A minibinder against RNA polymerase sigma-70 factor

An arginine stands near the end of a helix, its positive charge bordering a patch of leucines and phenylalanines. This is our site on the sigma-70 factor of RNA polymerase, and facing it is a helical binder of 86 residues. Every structure and binding effect here is a prediction model's presumably sensible guess, and none has been measured.

Here is the target: MRSSKKKRFSILFDKHYKKLFNYSFKVVKERDLSQELVQETFIKLWEKIEQIQSNDRSIESFLIVTLKNKIIDHTRKHKTREKHTNLYSLNRDIQENIDNEWELLQKIDSIYASLPQKTIEIFRLSRDQGFTYQEIATQKNISVKTVELHISKALTAFRQGLQDYL

And here is the starting binder: PSVKELLKSKEPLSNRELRKIVNRAIEISLELDEKETPEDYKELEKIVDFLKKMGYDTQLRTVKQLMKIFGPYSPERRRILRKIEQ

Folding the sequences together gives this model.
């Protein structure tokens, strides 16, 4: 039982340590501090390991969120300088890193939200499920030309909405 | 540095450098939507392999969505998408 928990923890530590260290170092830019924050993150994992779903996505989410919170907490505790210049810059850097990682995903979601629901349904039948335009036309009781117009509308919205990222 | 050079890096990349890689994946996805080429699929797969190896999960998710939106429904696209989902 304790041996099984220790073995699982060691596997997760070896699997995730380098990625978390790289993330922490990119933000705080100090090796010893990065090591400390990552170690504290894995201590928290040890405490919660039996309560977390055992899939990779759940573990990675827990580790990243925990590390991010420890970086923020350390920054607040460490500095109370008058303008809080270093703290303010570091918090901004952390927020900018998070926003940049999600920026394109948010844009894609926004474009989907801008499309009529029927257009989204037809687009996903083609792109996610691989139905031909004729199969979609039959299923939705519409013409193939109408299917083509829906697909074209969706592609145009994505091309226009993503052009600033090229 | 070029995207090709960035894909060889063993050090953590900046947000700006990662944006270059993701933007290249967008370009490739648009090119594949217009005309499929094996060279474009190979380059896209190199980007996927790099992002997965280095643990850039948010960028990998973005590339997955781009392939779903712009890429044709093809065996090559399906194979690369399965690799992302492993």
């Amino acid at each position: 039982m304790r041996s099984s928990k220790k073995k699982r923890f060691s596997i997760l530590f070896d699997k995730h340590y380098k990625k978390l260290f790289n993330y922490s170092f990119k933000v705080v830019k100090e090796r010893d501090l990065s090591q400390e924050l990552v170690q504290e993150t894995f201590i928290k994992l040890w405490e919660k390991i039996e309560q977390i779903q055992s899939n990779d996505r759940s573990i990675e989410s827990f580790l990243i969120v925990t590390l991010k919170n420890k970086i923020i907490d350390h920054t607040r505790k460490h500095k109370t300088r008058e303008k809080h210049t270093n703290l303010y810059s570091l918090n901004r850097d952390i927020q900018e890193n998070i926003d940049n990682e999600w920026e394109l995903l948010q844009k894609i979601d926004s474009i989907y939200a801008s499309l009529p629901q029927k257009t989204i349904e037809i687009f996903r039948l083609s792109r996610d499920q691989g139905f031909t335009y004729q199969e979609i036309a039959t299923q939705k009781n519409i013409s193939v030309k109408t299917v083509e117009l829906h697909i074209s509308k969706a592609l145009t919205a994505f091309r226009q909405g993503l052009q600033d990222y090229l | 540095p070029s995207v090709k050079e960035l894909l060889k890096s063993k050090e953590p990349l900046s947000n700006r450098e990662l944006r270059k890689i993701v933007n290249r994946a967008i370009e490739i996805s648009l090119e594949l939507d217009e005309k499929e080429t094996p060279e474009d699929y190979k380059e896209l797969e190199k980007i996927v392999d790099f992002l997965k190896k280095m643990g850039y999960d948010t960028q990998l998710r973005t590339v997955k969505q781009l392939m779903k939106i712009f890429g044709p429904y093809s065996p090559e696209r399906r194979r690369i998408l399965r690799k992302i989902e492993q």

That arginine is the target's R127, and the binder's D33 initially forms salt bridges with it and with target R159. From binder helix 4, I69 and F70 reach into the hydrophobic patch around target F158. Each mutant is built on and compared with the best design so far, which we call the template.

We begin with S14N and Y73I, both in loops, and the prediction hardly moves. Position 14 has no stable contact either way, while position 73 trades packing against target G130 for a light brush with S126 and R127.

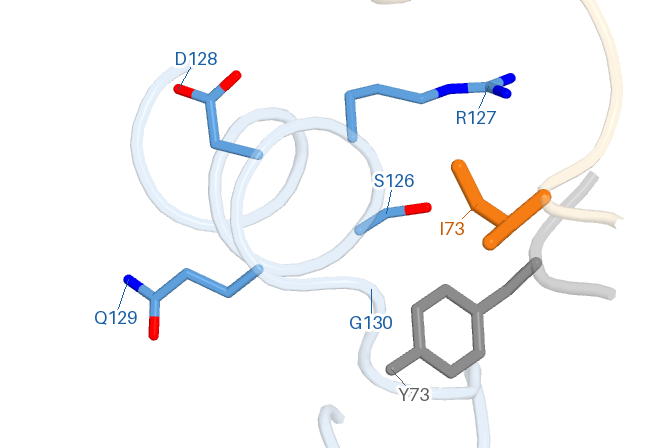
Y73I beside target S126 through G130, with the old side chain gray, the new one orange and the target's residues blue. Here and below, any dashes link polar atoms that lie close in one sampled model; a bond that most other predictions lack is treated as absent in the text.

N23W in helix 2, with T58H in helix 4, comes out far behind in the prediction. The asparagine hydrogen-bonds to the backbone of target Y165, and the threonine rests on target E101. The bulkier mutant cannot be placed reliably, so we cannot say which contact suffers.

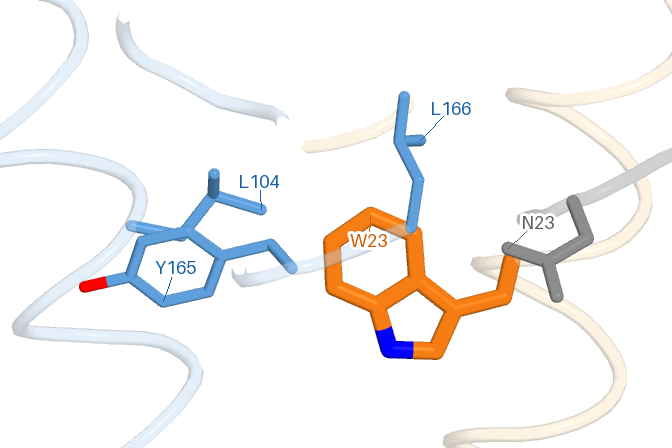
N23W with target L104, Y165 and L166.

I26L, in helix 2, is predicted to boost binding greatly. The side chain keeps target Y165 and L166 as neighbours and exchanges L104 for L162. Leucine branches farther from the backbone, which probably suits both this surface and its own helix. Binder T58 also gains a hydrogen bond to target E101, and this mutant becomes the template.

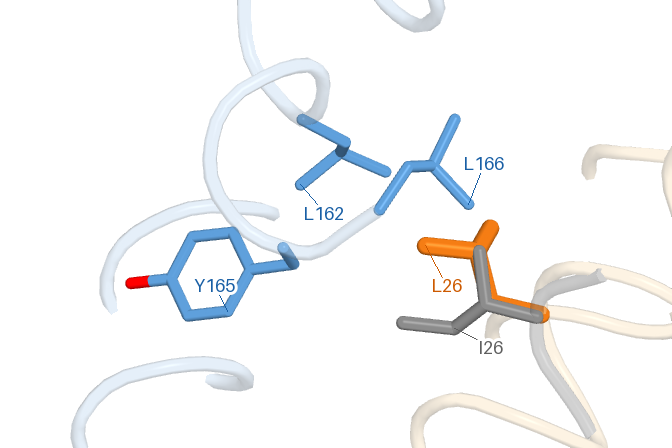
I26L with target L162, Y165 and L166.

For T58S, the predicted effect is strongly negative. Threonine makes that hydrogen bond while packing against target E101 and W102; with serine, no dependable binding arrangement emerges. Since serine keeps the hydroxyl, the missing methyl group is the likely cause.

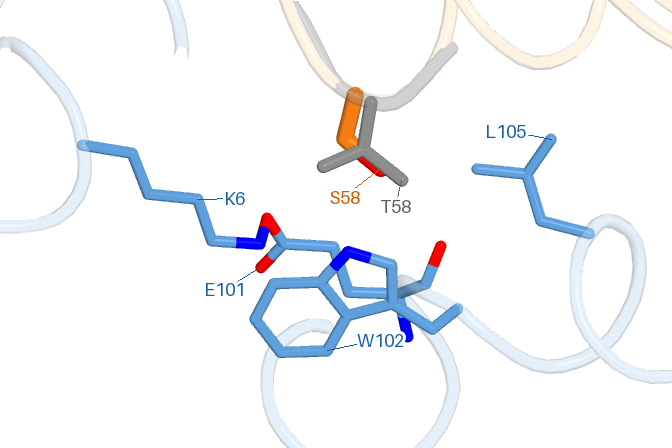
T58S with target K6, E101, W102 and L105.

Next, P12Y with K68Y underperforms in silico. Loop position 12 still finds no lasting partner, while the tyrosine at 68, in helix 4, lies against target D128, which lysine only grazes. The binder shifts, however, and its T58 loses the hydrogen bond to target E101, which may outweigh the added packing.

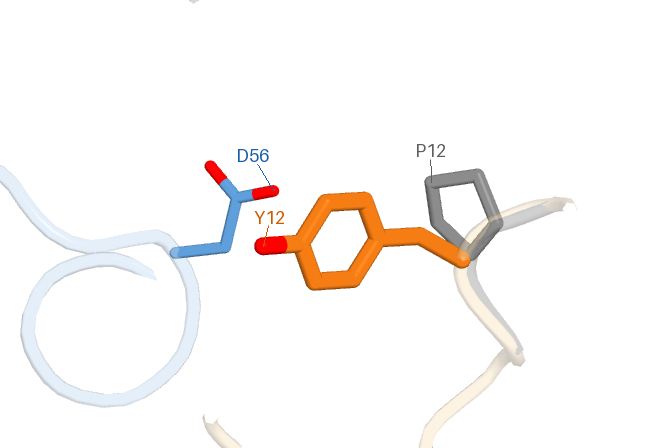
P12Y with target D56.

Q59E and Y73P together are predicted to diminish binding. Position 59, in helix 4, has no steady partner before or after. The tyrosine covers target D128, Q129 and G130, whereas proline only skims that region. Either lost packing or a new negative charge near an acidic target helix could be responsible.

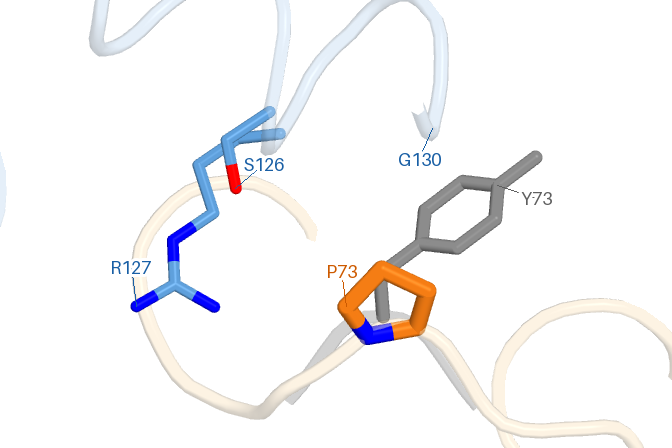
Y73P with target S126, R127 and G130.

T62M with G71V comes out ahead in the prediction. In helix 4, threonine reaches only target L104, while the long, flexible methionine spans N100, E101 and L104. The loop valine gives up glycine's backbone hydrogen bond to target R127, and the binder repositions. Broader packing is a plausible explanation, but the changes are not separated, and both enter the template.

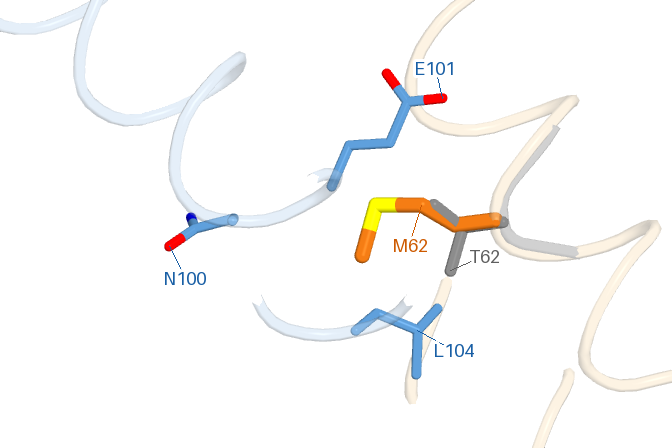
T62M with target N100, E101 and L104.

E34Y plus T58N leaves predicted binding about level, so the template stays. Position 34, in helix 2, loses its salt bridge to target R159. Asparagine at 58 keeps the packing against target N97 and E101 and adds a hydrogen bond to E101, so loss and gain may cancel.

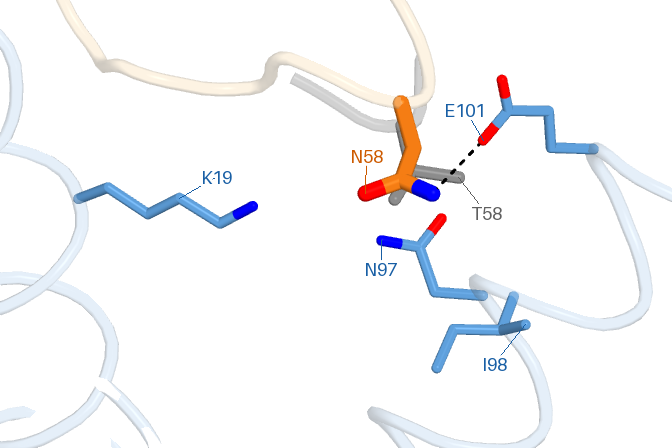
T58N with target K19, N97, I98 and E101.

Now N23W is paired with V71W, and the mutant falls far behind in silico. Tryptophan at 23 extends the contact from target L166 to Y165 as well, while position 71 still just grazes target R127. Binder R61 and Y73 lose some packing, but the contacts do not readily explain so large a drop.

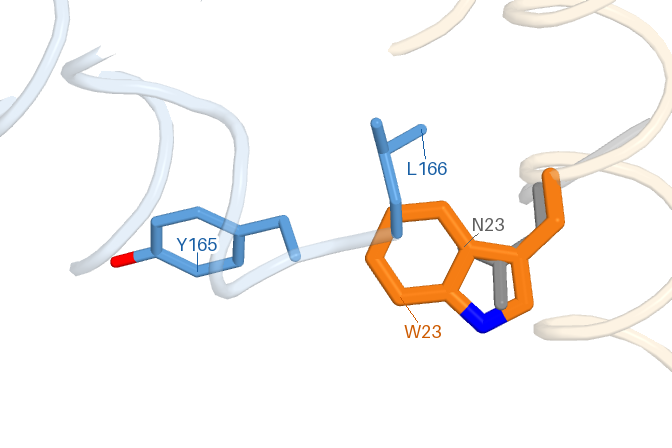
N23W with target Y165 and L166.

R19A with F70R is predicted to diminish binding sharply. Alanine removes a salt bridge from helix 2 to target E96. Phenylalanine at 70 nestles among target F158, R159 and L162; arginine finds a hydrogen bond to the backbone of L155 but brings its charge close to R159. Repulsion and lost hydrophobic packing probably contribute.

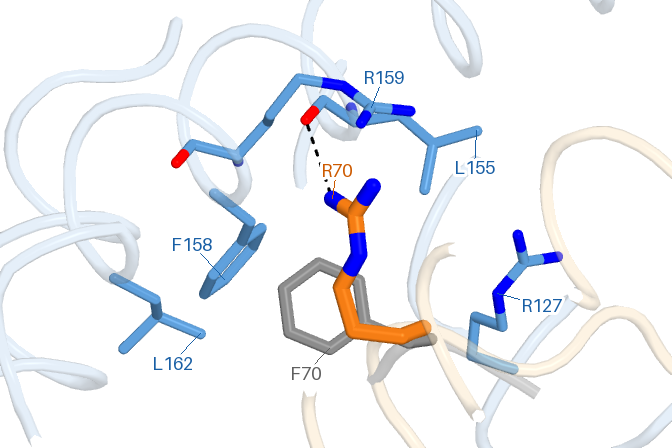
F70R with target R127, L155, F158, R159 and L162.

The predicted effect of K68H with R77F is roughly neutral, and neither is kept. Position 68 remains at the fringe of target R127 and D128. Position 77, in helix 5, loses its hydrogen bond to the R127 backbone, but the backbones of binder F70 and V71 now bond to that residue, perhaps compensating.

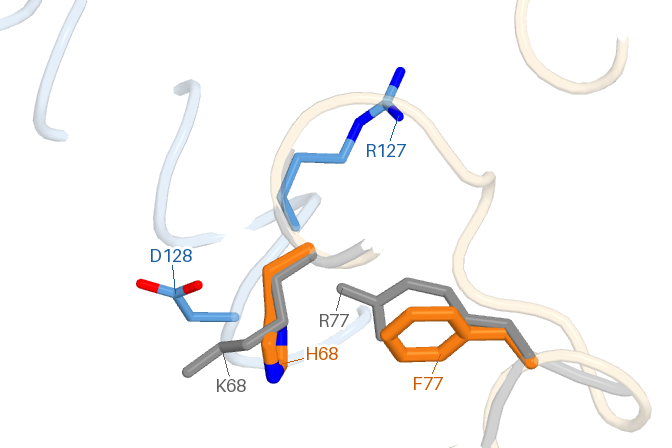
K68H and R77F with target R127 and D128.

E27Y with F70D underperforms badly in silico. Position 27, in helix 2, goes from no stable contact to brushing target L166. Aspartate at 70 gives up the ring's close packing against target F158, R159 and L162. Although its charge complements R159, it is probably too short and polar for this patch.

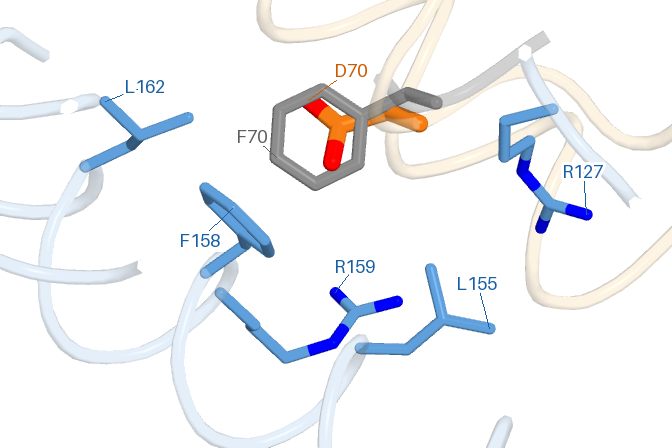
F70D with target R127, L155, F158, R159 and L162.

With E27D and R61A, the mutant comes out behind in the prediction. Neither acid at 27 engages the target. Arginine at 61, in helix 4, lies along target E101 and forms a salt bridge with it, while alanine scarcely reaches it, making this the likelier cause.

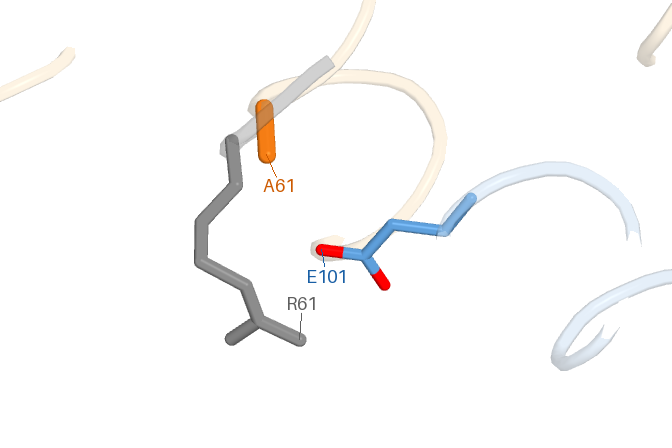
R61A with target E101.

L30A and D33A, both in helix 2, have a positive predicted effect. Position 30 largely lets go of target R159, and position 33 loses its salt bridges to R127 and R159 while still touching L155. The backbone of binder F70 gains a hydrogen bond to target R127. Smaller, helix-friendly side chains may let the binder settle better, though the contacts leave this uncertain. Both join the template.

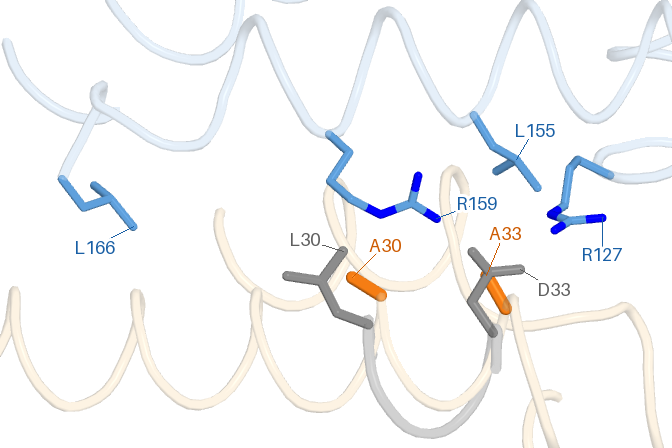
D33A and L30A with target R127, L155, R159 and L166.

R61Y is predicted to diminish binding. Tyrosine packs against target E101 and L105 and hydrogen-bonds to target E60, but cannot replace arginine's salt bridge to E101. Together with the alanine mutant, this suggests that positive charge matters here.

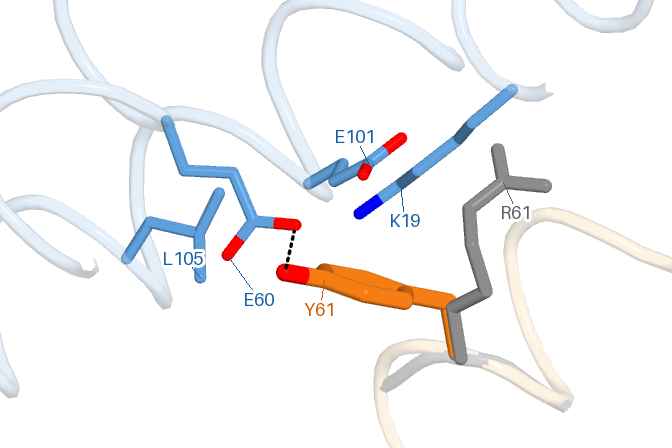
R61Y with target K19, E60, E101 and L105.

R19V with I69W lands far behind in the prediction. In this template the arginine only skirts target E96 and N100, whereas the isoleucine fits against target I108 and F158, its backbone bonded to R127. The mutant has no trustworthy placement, so crowding by tryptophan remains a guess.

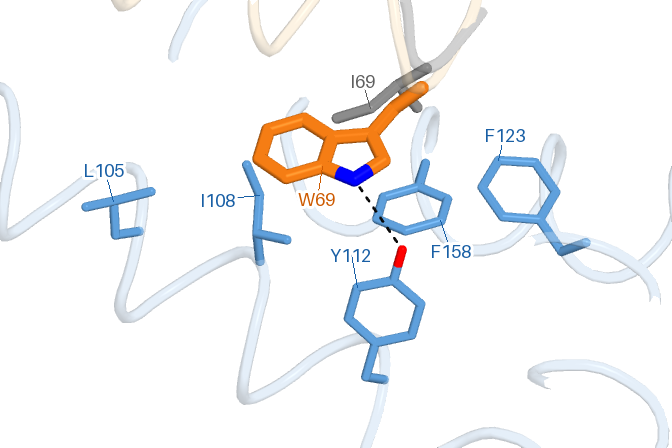
I69W with target L105, I108, Y112, F123 and F158.

I69V with Y73P runs about even in silico and is not carried forward. Valine preserves isoleucine's contacts with target I108, F158 and R127, while proline keeps target G130 and loses Q129. Tolerance of proline here casts suspicion on Q59E in the earlier pair, although the templates differ.

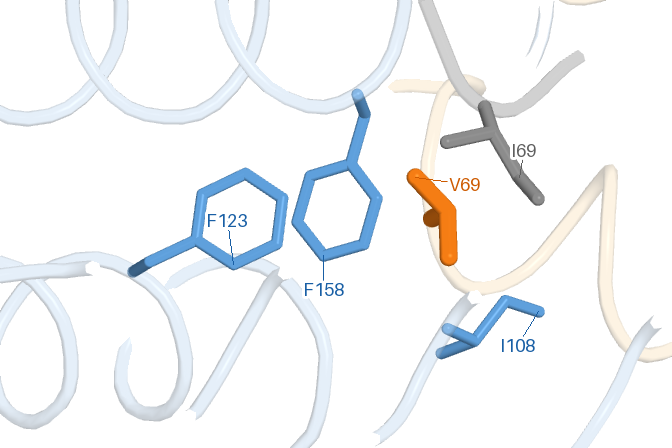
I69V with target I108, F123 and F158.

The best design overall carries I26L, L30A, D33A, T62M and G71V. It comes out far ahead of the start in the prediction, with a confidently modelled interface.

Its sequence is: PSVKELLKSKEPLSNRELRKIVNRALEISAELAEKETPEDYKELEKIVDFLKKMGYDTQLRMVKQLMKIFVPYSPERRRILRKIEQ

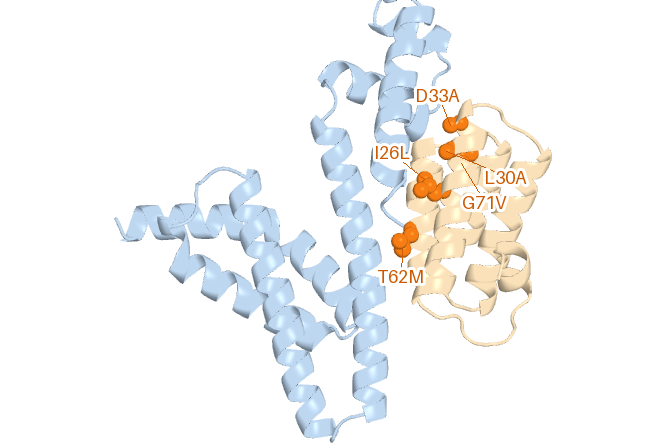
The final complex, with the target pale blue, the binder pale orange and the side chains that differ from the start as orange spheres.

So what does this target want? The predictions favor a hydrophobic face on binder helix 4: phenylalanine at 70 against target L155, F158, R159 and L162, isoleucine or valine at 69 against I108 and F158, and probably methionine at 62 over L104. Beside target E101, they favor arginine at 61 and threonine at 58, where asparagine also seems acceptable. On helix 2 they prefer leucine at 26, near target L166, and alanines together at 30 and 33, leaving target R127 held by hydrogen bonds involving backbone atoms.

They disfavor serine at 58 and loss of the positive charge at 61. Judging only from paired changes, they also argue against either charge at 70 and against tryptophan at 23 or 69.